Biochemist: This site sets two chemical demands side by side. It is a helical surface where greasy side chains, which gain from being buried, sit among positively charged ones, which want a negative or polar partner. A binder has to satisfy both at once. The target is glutamyl-tRNA amidotransferase from Candidatus Uhrbacteria, perhaps just one domain of it, and the binder is a 66-residue minibinder.
Target sequence: MTLTEKITGDAEQALKSRDAFALGALRMIRAAFKNAEIEARQSLTDEQAQAIIASEVKKLRDSLEQFRAGGRADLAEKAEREIALLSAYLPAQMTEEEVRTAVVSKVAELGAGPSDAGQVTGALMKDLRGKADGGLVSKLVKEALG
Starting binder: MSEEQAKSLVDRFIDEVSKSKDKEVFRRGKELLEEIFEELGGKFPQYRQYFIDMADDLVELYGLDQ

Modelled complex:
Amino acid sequence: MTLTEKITGDAEQALKSRDAFALGALRMIRAAFKNAEIEARQSLTDEQAQAIIASEVKKLRDSLEQFRAGGRADLAEKAEREIALLSAYLPAQMTEEEVRTAVVSKVAELGAGPSDAGQVTGALMKDLRGKADGGLVSKLVKEALG
Amino acid sequence: MSEEQAKSLVDRFIDEVSKSKDKEVFRRGKELLEEIFEELGGKFPQYRQYFIDMADDLVELYGLDQ
Repeated sequence: MTLTEKITGDAEQALKSRDAFALGALRMIRAAFKNAEIEARQSLTDEQAQAIIASEVKKLRDSLEQFRAGGRADLAEKAEREIALLSAYLPAQMTEEEVRTAVVSKVAELGAGPSDAGQVTGALMKDLRGKADGGLVSKLVKEALG
Repeated sequence: MSEEQAKSLVDRFIDEVSKSKDKEVFRRGKELLEEIFEELGGKFPQYRQYFIDMADDLVELYGLDQ
């Protein structure tokens, strides 16, 4: 079962159970999938669908920050619930400490020096496949290599 | 008509369409509910919006438009 098929099935279940919150969140994702399929002129791979969900979660986190700064606790709480629901479709995200451990291990594996930051970052992003923020990985690689 | 009766009509519409996935069941049910909410003259706007949203979701999920 593809990720796209799972999202559609969960949206159908949300409609049947009258779960308006889940249905609204999944409707947003399905709209993003349709737009991406039109642009790509083909069905999405699981990696593409996952990237879209991750992008929507990032937008929600940015909005959450703005809602908190603006004192909108009601909108912040809604955004938090949306993030939690949609994040369940993504691989478990690594903590900063888990990313740091992976960075140290990869540096040792490659015998990397300060001039190899791009190589280390590229290899890590391949290994981590959307489990970690690229900016965090790049930052921690630079810190590890000095 | 009570608030609960308005919600029940929409819920029955959703249930019947979800079960049958039939375009004619959807079209007839939608027309009936549109007439009912028009006769209500703006009463229960949250249930009219609920009906509109659910009808849109039914179309999108089951391909019930032409």

Structural biologist: Everything here, structures and binding outcomes alike, is computed, and nothing has been measured. On the target, the greasy part is L15, A20 and L23, the positive charges are R18, R27 and R30, and E12 is a lone acid nearby. The starting binder uses two of its helices. From helix 1, D11 and D15 form salt bridges with R18, and I14 lies against it. From helix 3, M54, D57, L58 and L61 cover the leucines, D57 and E60 pair with arginines, and Y50 and Y62 hydrogen-bond to R18 and E12.

Biochemist: The first mutant carries three edits: D15E on helix 1, with Y50E and M54R on helix 3. How does it compare with the starting design?

Structural biologist: It is predicted to weaken binding, so the starting design remains the baseline. The model gives no trustworthy placement for this mutant, so its new contacts can't be read. In the baseline, D15 pairs with the target's R18, Y50 hydrogen-bonds to it, and M54 covers L15 and L23. M54R is a plausible culprit, since it brings a positive charge to a greasy patch beside R18, but the three edits aren't separated.

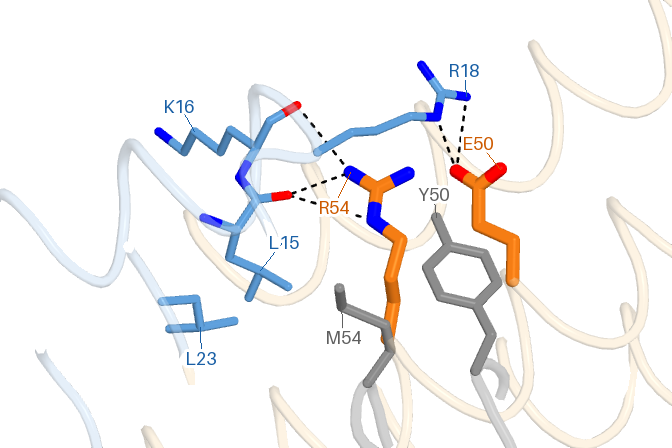
The M54R and Y50E edits with target residues L15, K16, R18 and L23; the old side chain is gray, the new one orange and the target blue. These views use one predicted model apiece and draw its polar contacts as dashes; a bond that most other predictions lack is treated as absent in the text.

Biochemist: Next are two edits on helix 3, Y50D and D53L. What do they do together?

Structural biologist: This pair is predicted to strengthen binding, and both edits are carried into the baseline. The contacts don't explain why. Y50 gives up its hydrogen bond to R18, and D50 finds no lasting partner on the target. D53 had no lasting contact either, and L53 only grazes R27. Elsewhere, E60 no longer lies against K34, nor L61 against L15. On paper that is a net loss, so the gain has to be taken without a reason.

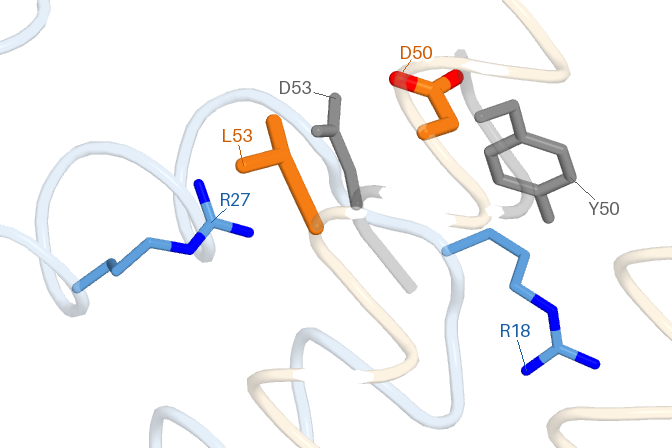
The D53L and Y50D edits, with target residues R18 and R27.

Biochemist: Now I14V on helix 1 is combined with D57A and L58M on helix 3. Two of those are small changes in shape, and one removes a charge.

Structural biologist: Binding is predicted to strengthen again, and all three edits join the baseline. V14 still touches L15 and R18, as I14 did, and M58 still covers L15. A57 loses the salt bridge D57 had with R27, yet stays against L23 and R27. Meanwhile L53 now reaches A20 and L23, and M54 gains contact with R18. Perhaps the smaller alanine lets the helix sit closer to the greasy patch, though the edits came as a set.

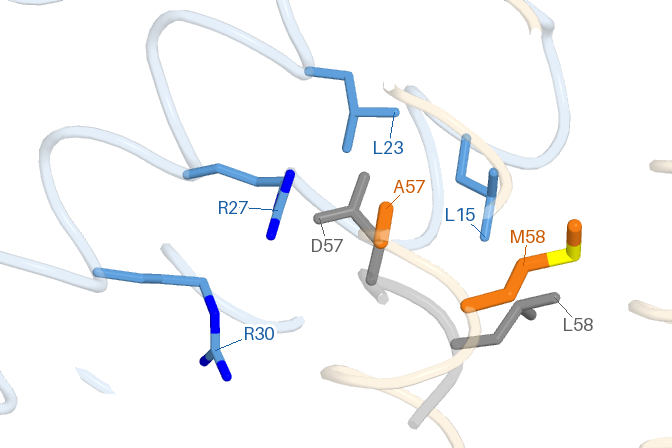
The D57A and L58M edits, with target residues L15, L23, R27 and R30.

Biochemist: Three more edits on helix 3: D56F, A57D and L61Q. A57D restores the starting residue at that position.

Structural biologist: This mutant is predicted to weaken binding severely, and the baseline stands. Again the model can't place it reliably. In the baseline, D56 hardly meets R27, A57 lies against L23 and R27, and L61 covers parts of E12 and R30. L61Q swaps a greasy side chain for a polar one, which may cost burial. Aspartate at 57 was tolerated in the starting design, so it is hard to blame alone, and the set can't be untangled.

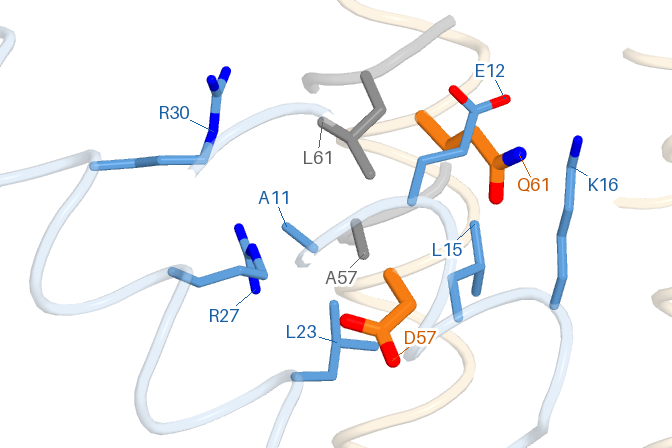
The L61Q and A57D edits, laid onto the earlier design's pose, with target residues A11, E12, L15, K16, L23, R27 and R30.

Biochemist: What about M54L with A57Y, both on helix 3?

Structural biologist: A severe loss of binding is predicted, so neither edit is kept. M54 touches L15, R18 and A20 in the baseline, and A57 lies against L23 and R27; the mutant's own contacts are too uncertain to read. The likelier problem is size, because tyrosine is far bulkier than the alanine it replaces in a close-packed spot. M54L keeps the side chain greasy, but its share of the damage is unknown.

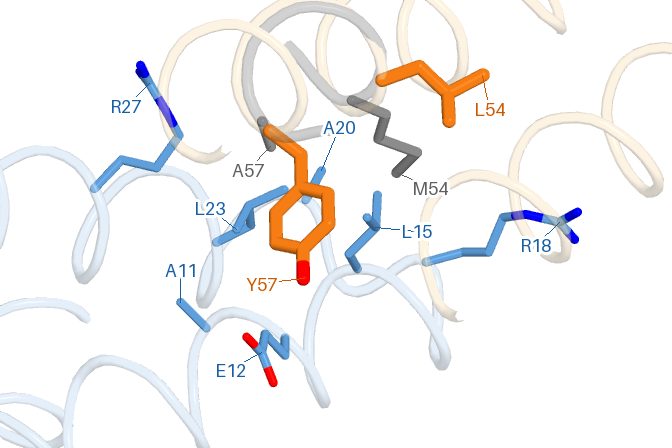
The A57Y and M54L edits, with target residues A11, E12, L15, R18, A20, L23 and R27.

Biochemist: The next mutant has D15W on helix 1 and M54H on helix 3.

Structural biologist: It is predicted to weaken binding, and the baseline is unchanged. W15 has no lasting contact with the target, so the salt bridge from D15 to R18 is gone. H54 keeps L15 and R18 and swaps A20 for L23. There are new contacts too: V10 touches R18, D50 pairs with R18, and K21 pairs with E12. They evidently don't make up the difference. A natural reading is that tryptophan, having no charge, can't replace the acid facing R18, though M54H may contribute.

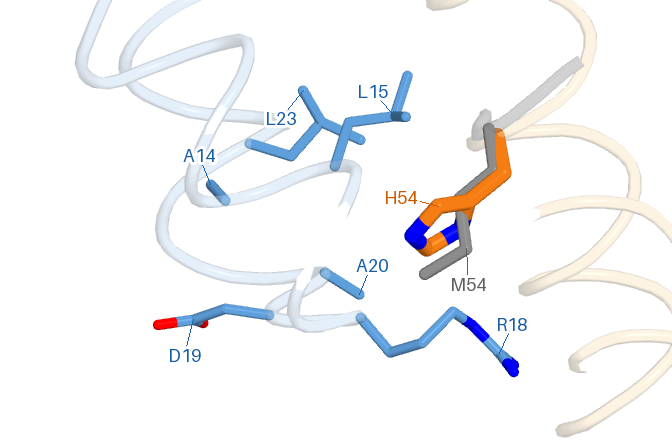
The M54H edit, with target residues A14, L15, R18, D19, A20 and L23.

Biochemist: Here is a single edit on helix 3: L61N.

Structural biologist: Binding is predicted to weaken severely, and this time one edit carries the whole effect. The baseline keeps L61, which lies against the target's E12 and R30. Where N61 would settle can't be said with confidence. Asparagine is polar and smaller than leucine, so it probably fills the space less well and pays more to be buried. Having charged neighbors evidently doesn't make this a position for a polar side chain.

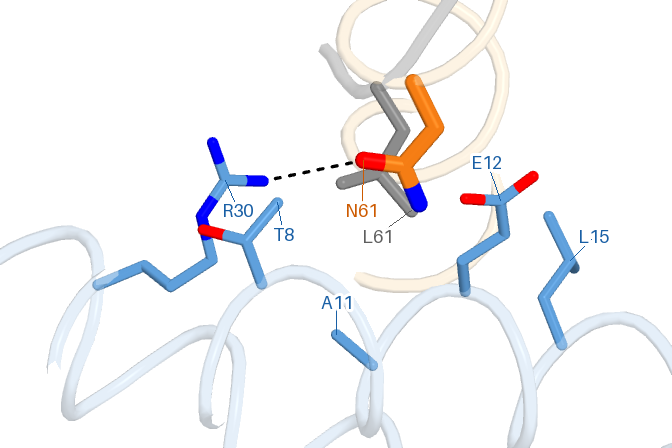
The L61N edit, with target residues T8, A11, E12, L15 and R30.

Biochemist: Then L53H and E60D, again on helix 3. One adds polarity, and the other shortens an acid.

Structural biologist: Predicted binding is about the same, and the baseline stays as it was. H53 keeps contact with A20 and L23, loses G24, and gains a hydrogen bond to the backbone of A20. D60 holds the salt bridges that E60 makes with R27, R30 and K34. Aspartate carries the same negative charge as glutamate, which fits the small effect. M54 and L61 also pick up greasy contacts, with no visible benefit overall.

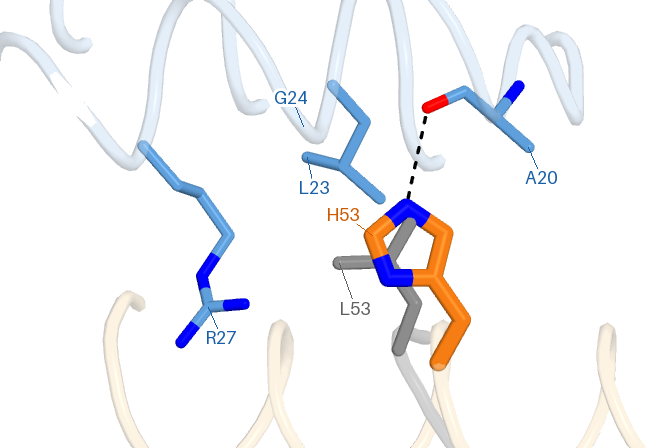
The L53H edit, with target residues A20, L23, G24 and R27.

Biochemist: Position 54 returns, this time alone: M54Y.

Structural biologist: It is predicted to strengthen binding, and Y54 enters the baseline. M54 already touched L15, R18 and A20. Y54 keeps all three, adds L23, and its side chain hydrogen-bonds to the backbone of R18. The only loss noted is A57's contact with R27. Tyrosine suits a mixed site like this one, probably because its ring can cover greasy residues while its hydroxyl group satisfies a polar one.

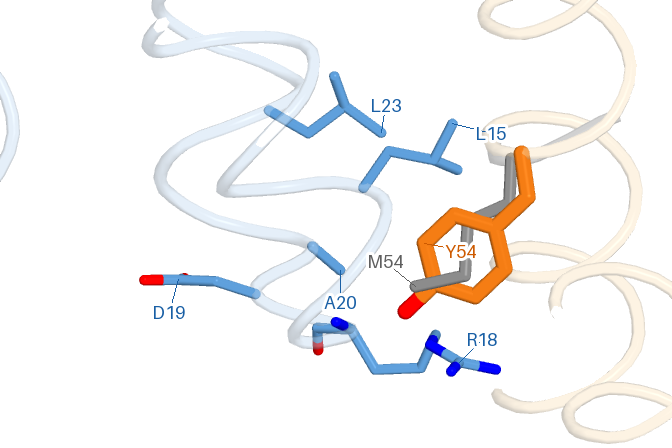
The M54Y edit, with target residues L15, R18, D19, A20 and L23.

Biochemist: R27E next, and this is the binder's own R27, on helix 2, not the target's. It reverses a charge.

Structural biologist: The prediction shows little or no change, so the edit isn't adopted. Neither R27 nor E27 has a lasting contact with the target, which probably explains why even a reversed charge matters so little. There are small shifts elsewhere: S18 touches K16, L53 touches G24, and D11 loses its backbone hydrogen bond to R18.

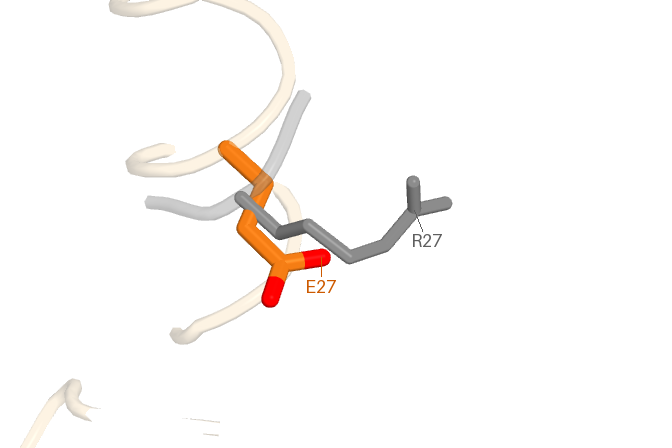
The R27E edit on the binder, with no target residue close enough to be drawn.

Biochemist: Y62S sits near the end of helix 3. The hydroxyl stays, but the ring goes.

Structural biologist: The mutant is predicted to bind far more weakly, and Y62 stays in the baseline. Y62 hydrogen-bonds to the target's E12 and lies against E12 and L15. S62 makes no lasting contact at all. Serine is probably too small to reach what tyrosine covers. L53 gains G24, and L61 gains L15 and R30, but those additions don't rescue it.

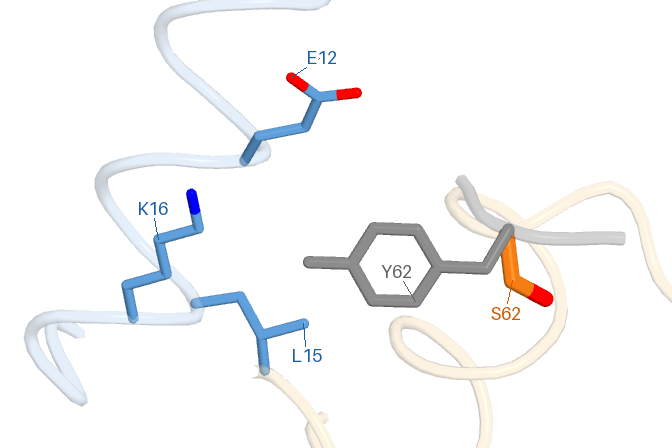
The Y62S edit, with target residues E12, L15 and K16.

Biochemist: Two edits near the start of helix 1 come next, E4A and Q5E.

Structural biologist: Predicted binding hardly moves, and the baseline is kept. Neither position touches the target for any length of time, before or after. Removing one negative charge and adding another next door also leaves the net charge unchanged.

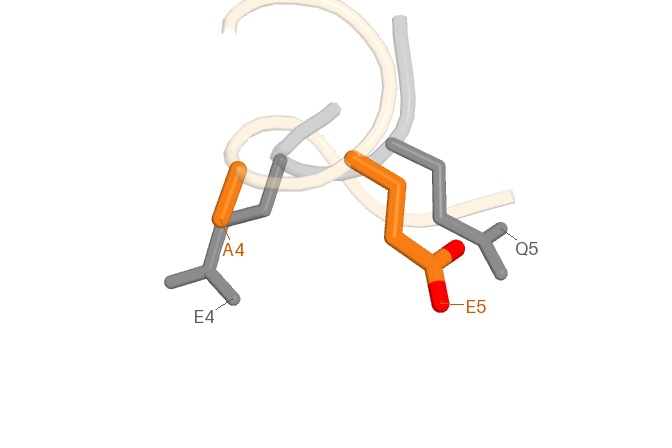
The E4A and Q5E edits, with no target residue close enough to be drawn.

Biochemist: V10I, further along helix 1, adds only a little greasy bulk.

Structural biologist: Again the predicted binding is about equal, and V10 stays. Neither V10 nor I10 has a lasting contact with the target, and the two side chains are chemically alike, so a small effect is unsurprising.

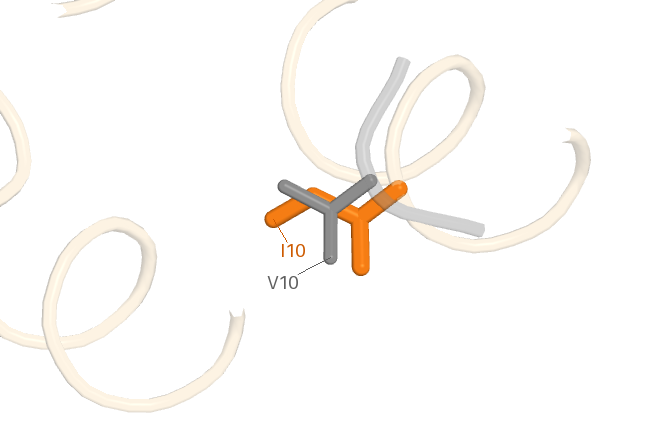
The V10I edit, with no target residue close enough to be drawn.

Biochemist: The next mutant combines D15L on helix 1 with Y47L and F51M on helix 3.

Structural biologist: It is predicted to weaken binding severely, so none of the three is kept. D15 gives up its salt bridge with R18, and L15 on the binder gains nothing lasting in return. D11 also loses its backbone hydrogen bond to R18. Leucine can't pair with a positive charge, which probably accounts for part of the loss. Positions 47 and 51 don't touch the target in either version, so the contacts can't show what those edits add.

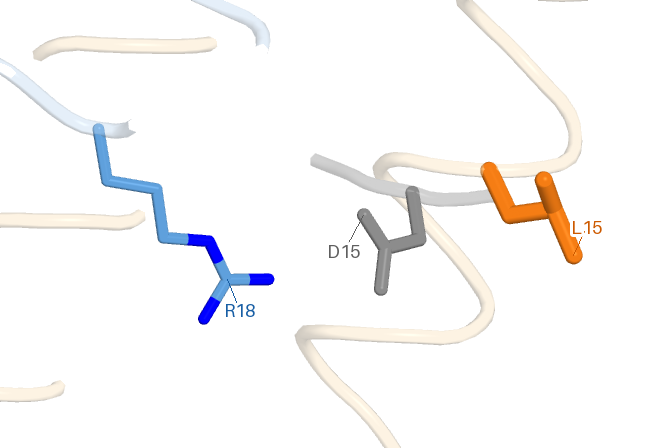
The D15L edit, with target residue R18.

Biochemist: V14D on helix 1 comes with K21N in the loop that follows.

Structural biologist: A severe weakening is predicted, and the baseline holds. V14 lies against L15 and R18, while K21 only brushes E12. No reliable placement exists for D14 or N21. An acid might seem welcome near R18, but here it would also face greasy L15, and that is the likelier cost. K21N can't be ruled out as a contributor.

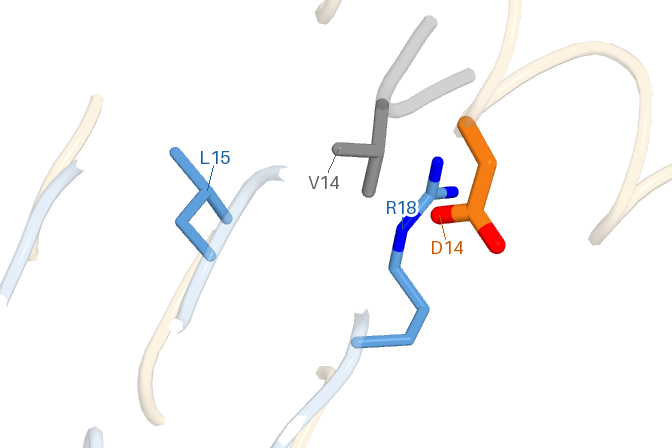
The V14D edit, laid onto the earlier design's pose, with target residues L15 and R18.

Biochemist: Finally, E4A on its own.

Structural biologist: No real change in binding is predicted, and the baseline stays put. Position 4 has no lasting contact with the target as either glutamate or alanine, so there is little there for the edit to disturb.

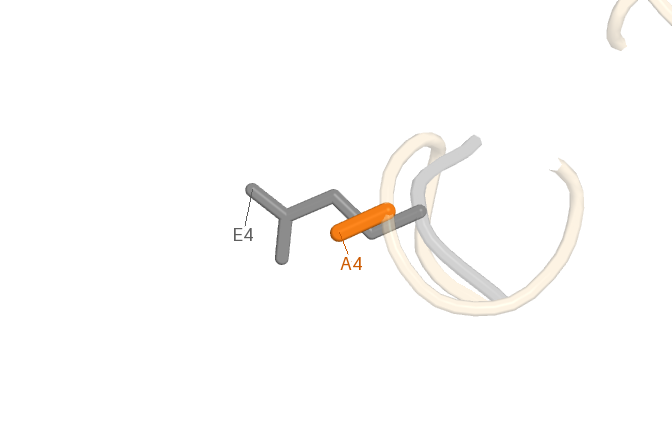
The E4A edit, with no target residue close enough to be drawn.

Biochemist: So which design ends up best, and what does it carry?

Structural biologist: The best is the baseline that took in M54Y. It has six edits relative to the start, I14V, Y50D, D53L, M54Y, D57A and L58M, and is predicted to bind far more strongly than the starting design.
Final binder: MSEEQAKSLVDRFVDEVSKSKDKEVFRRGKELLEEIFEELGGKFPQYRQDFILYADAMVELYGLDQ

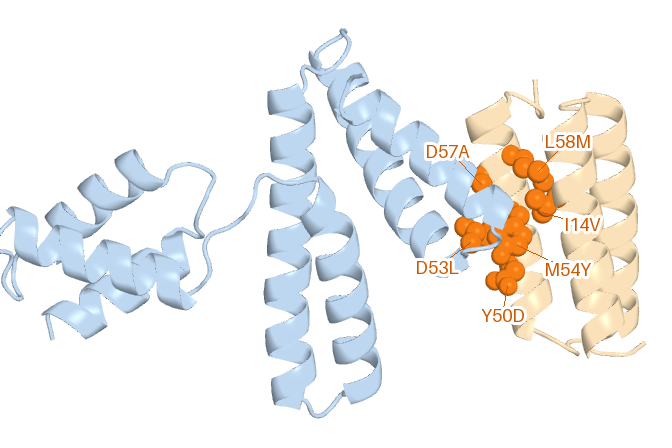
The whole final complex, with the target pale blue, the binder pale orange, and the side chains that differ from the start as orange spheres.

Biochemist: What does this target want from a binder, then?

Structural biologist: The predictions favor a greasy strip on helix 3, edged with acids. Position 54 does best as tyrosine, which covers L15, A20 and L23 and hydrogen-bonds to R18's backbone. Position 61 needs a greasy side chain, as L61N shows on its own, and position 62 needs tyrosine's reach rather than serine. Position 57 seems to favor something small, and 58 accepts leucine or methionine against L15. Position 53 works as leucine, and histidine is tolerated alongside E60D.

Biochemist: And the charges?

Structural biologist: Keep acids facing the arginines: D11 and D15 toward R18, and E60 toward R27 and R30. Both mutants that removed the charge at 15 are predicted to be weaker, though each had other edits. Position 14 favors a greasy side chain, valine or isoleucine, with the same caution about aspartate. Avoid polar replacements at 61, and be wary of a positive charge at 54 or bulk at 57, where the evidence comes from combined edits. Positions 4, 10 and 27 of the binder don't touch the target, and the edits tried there change little.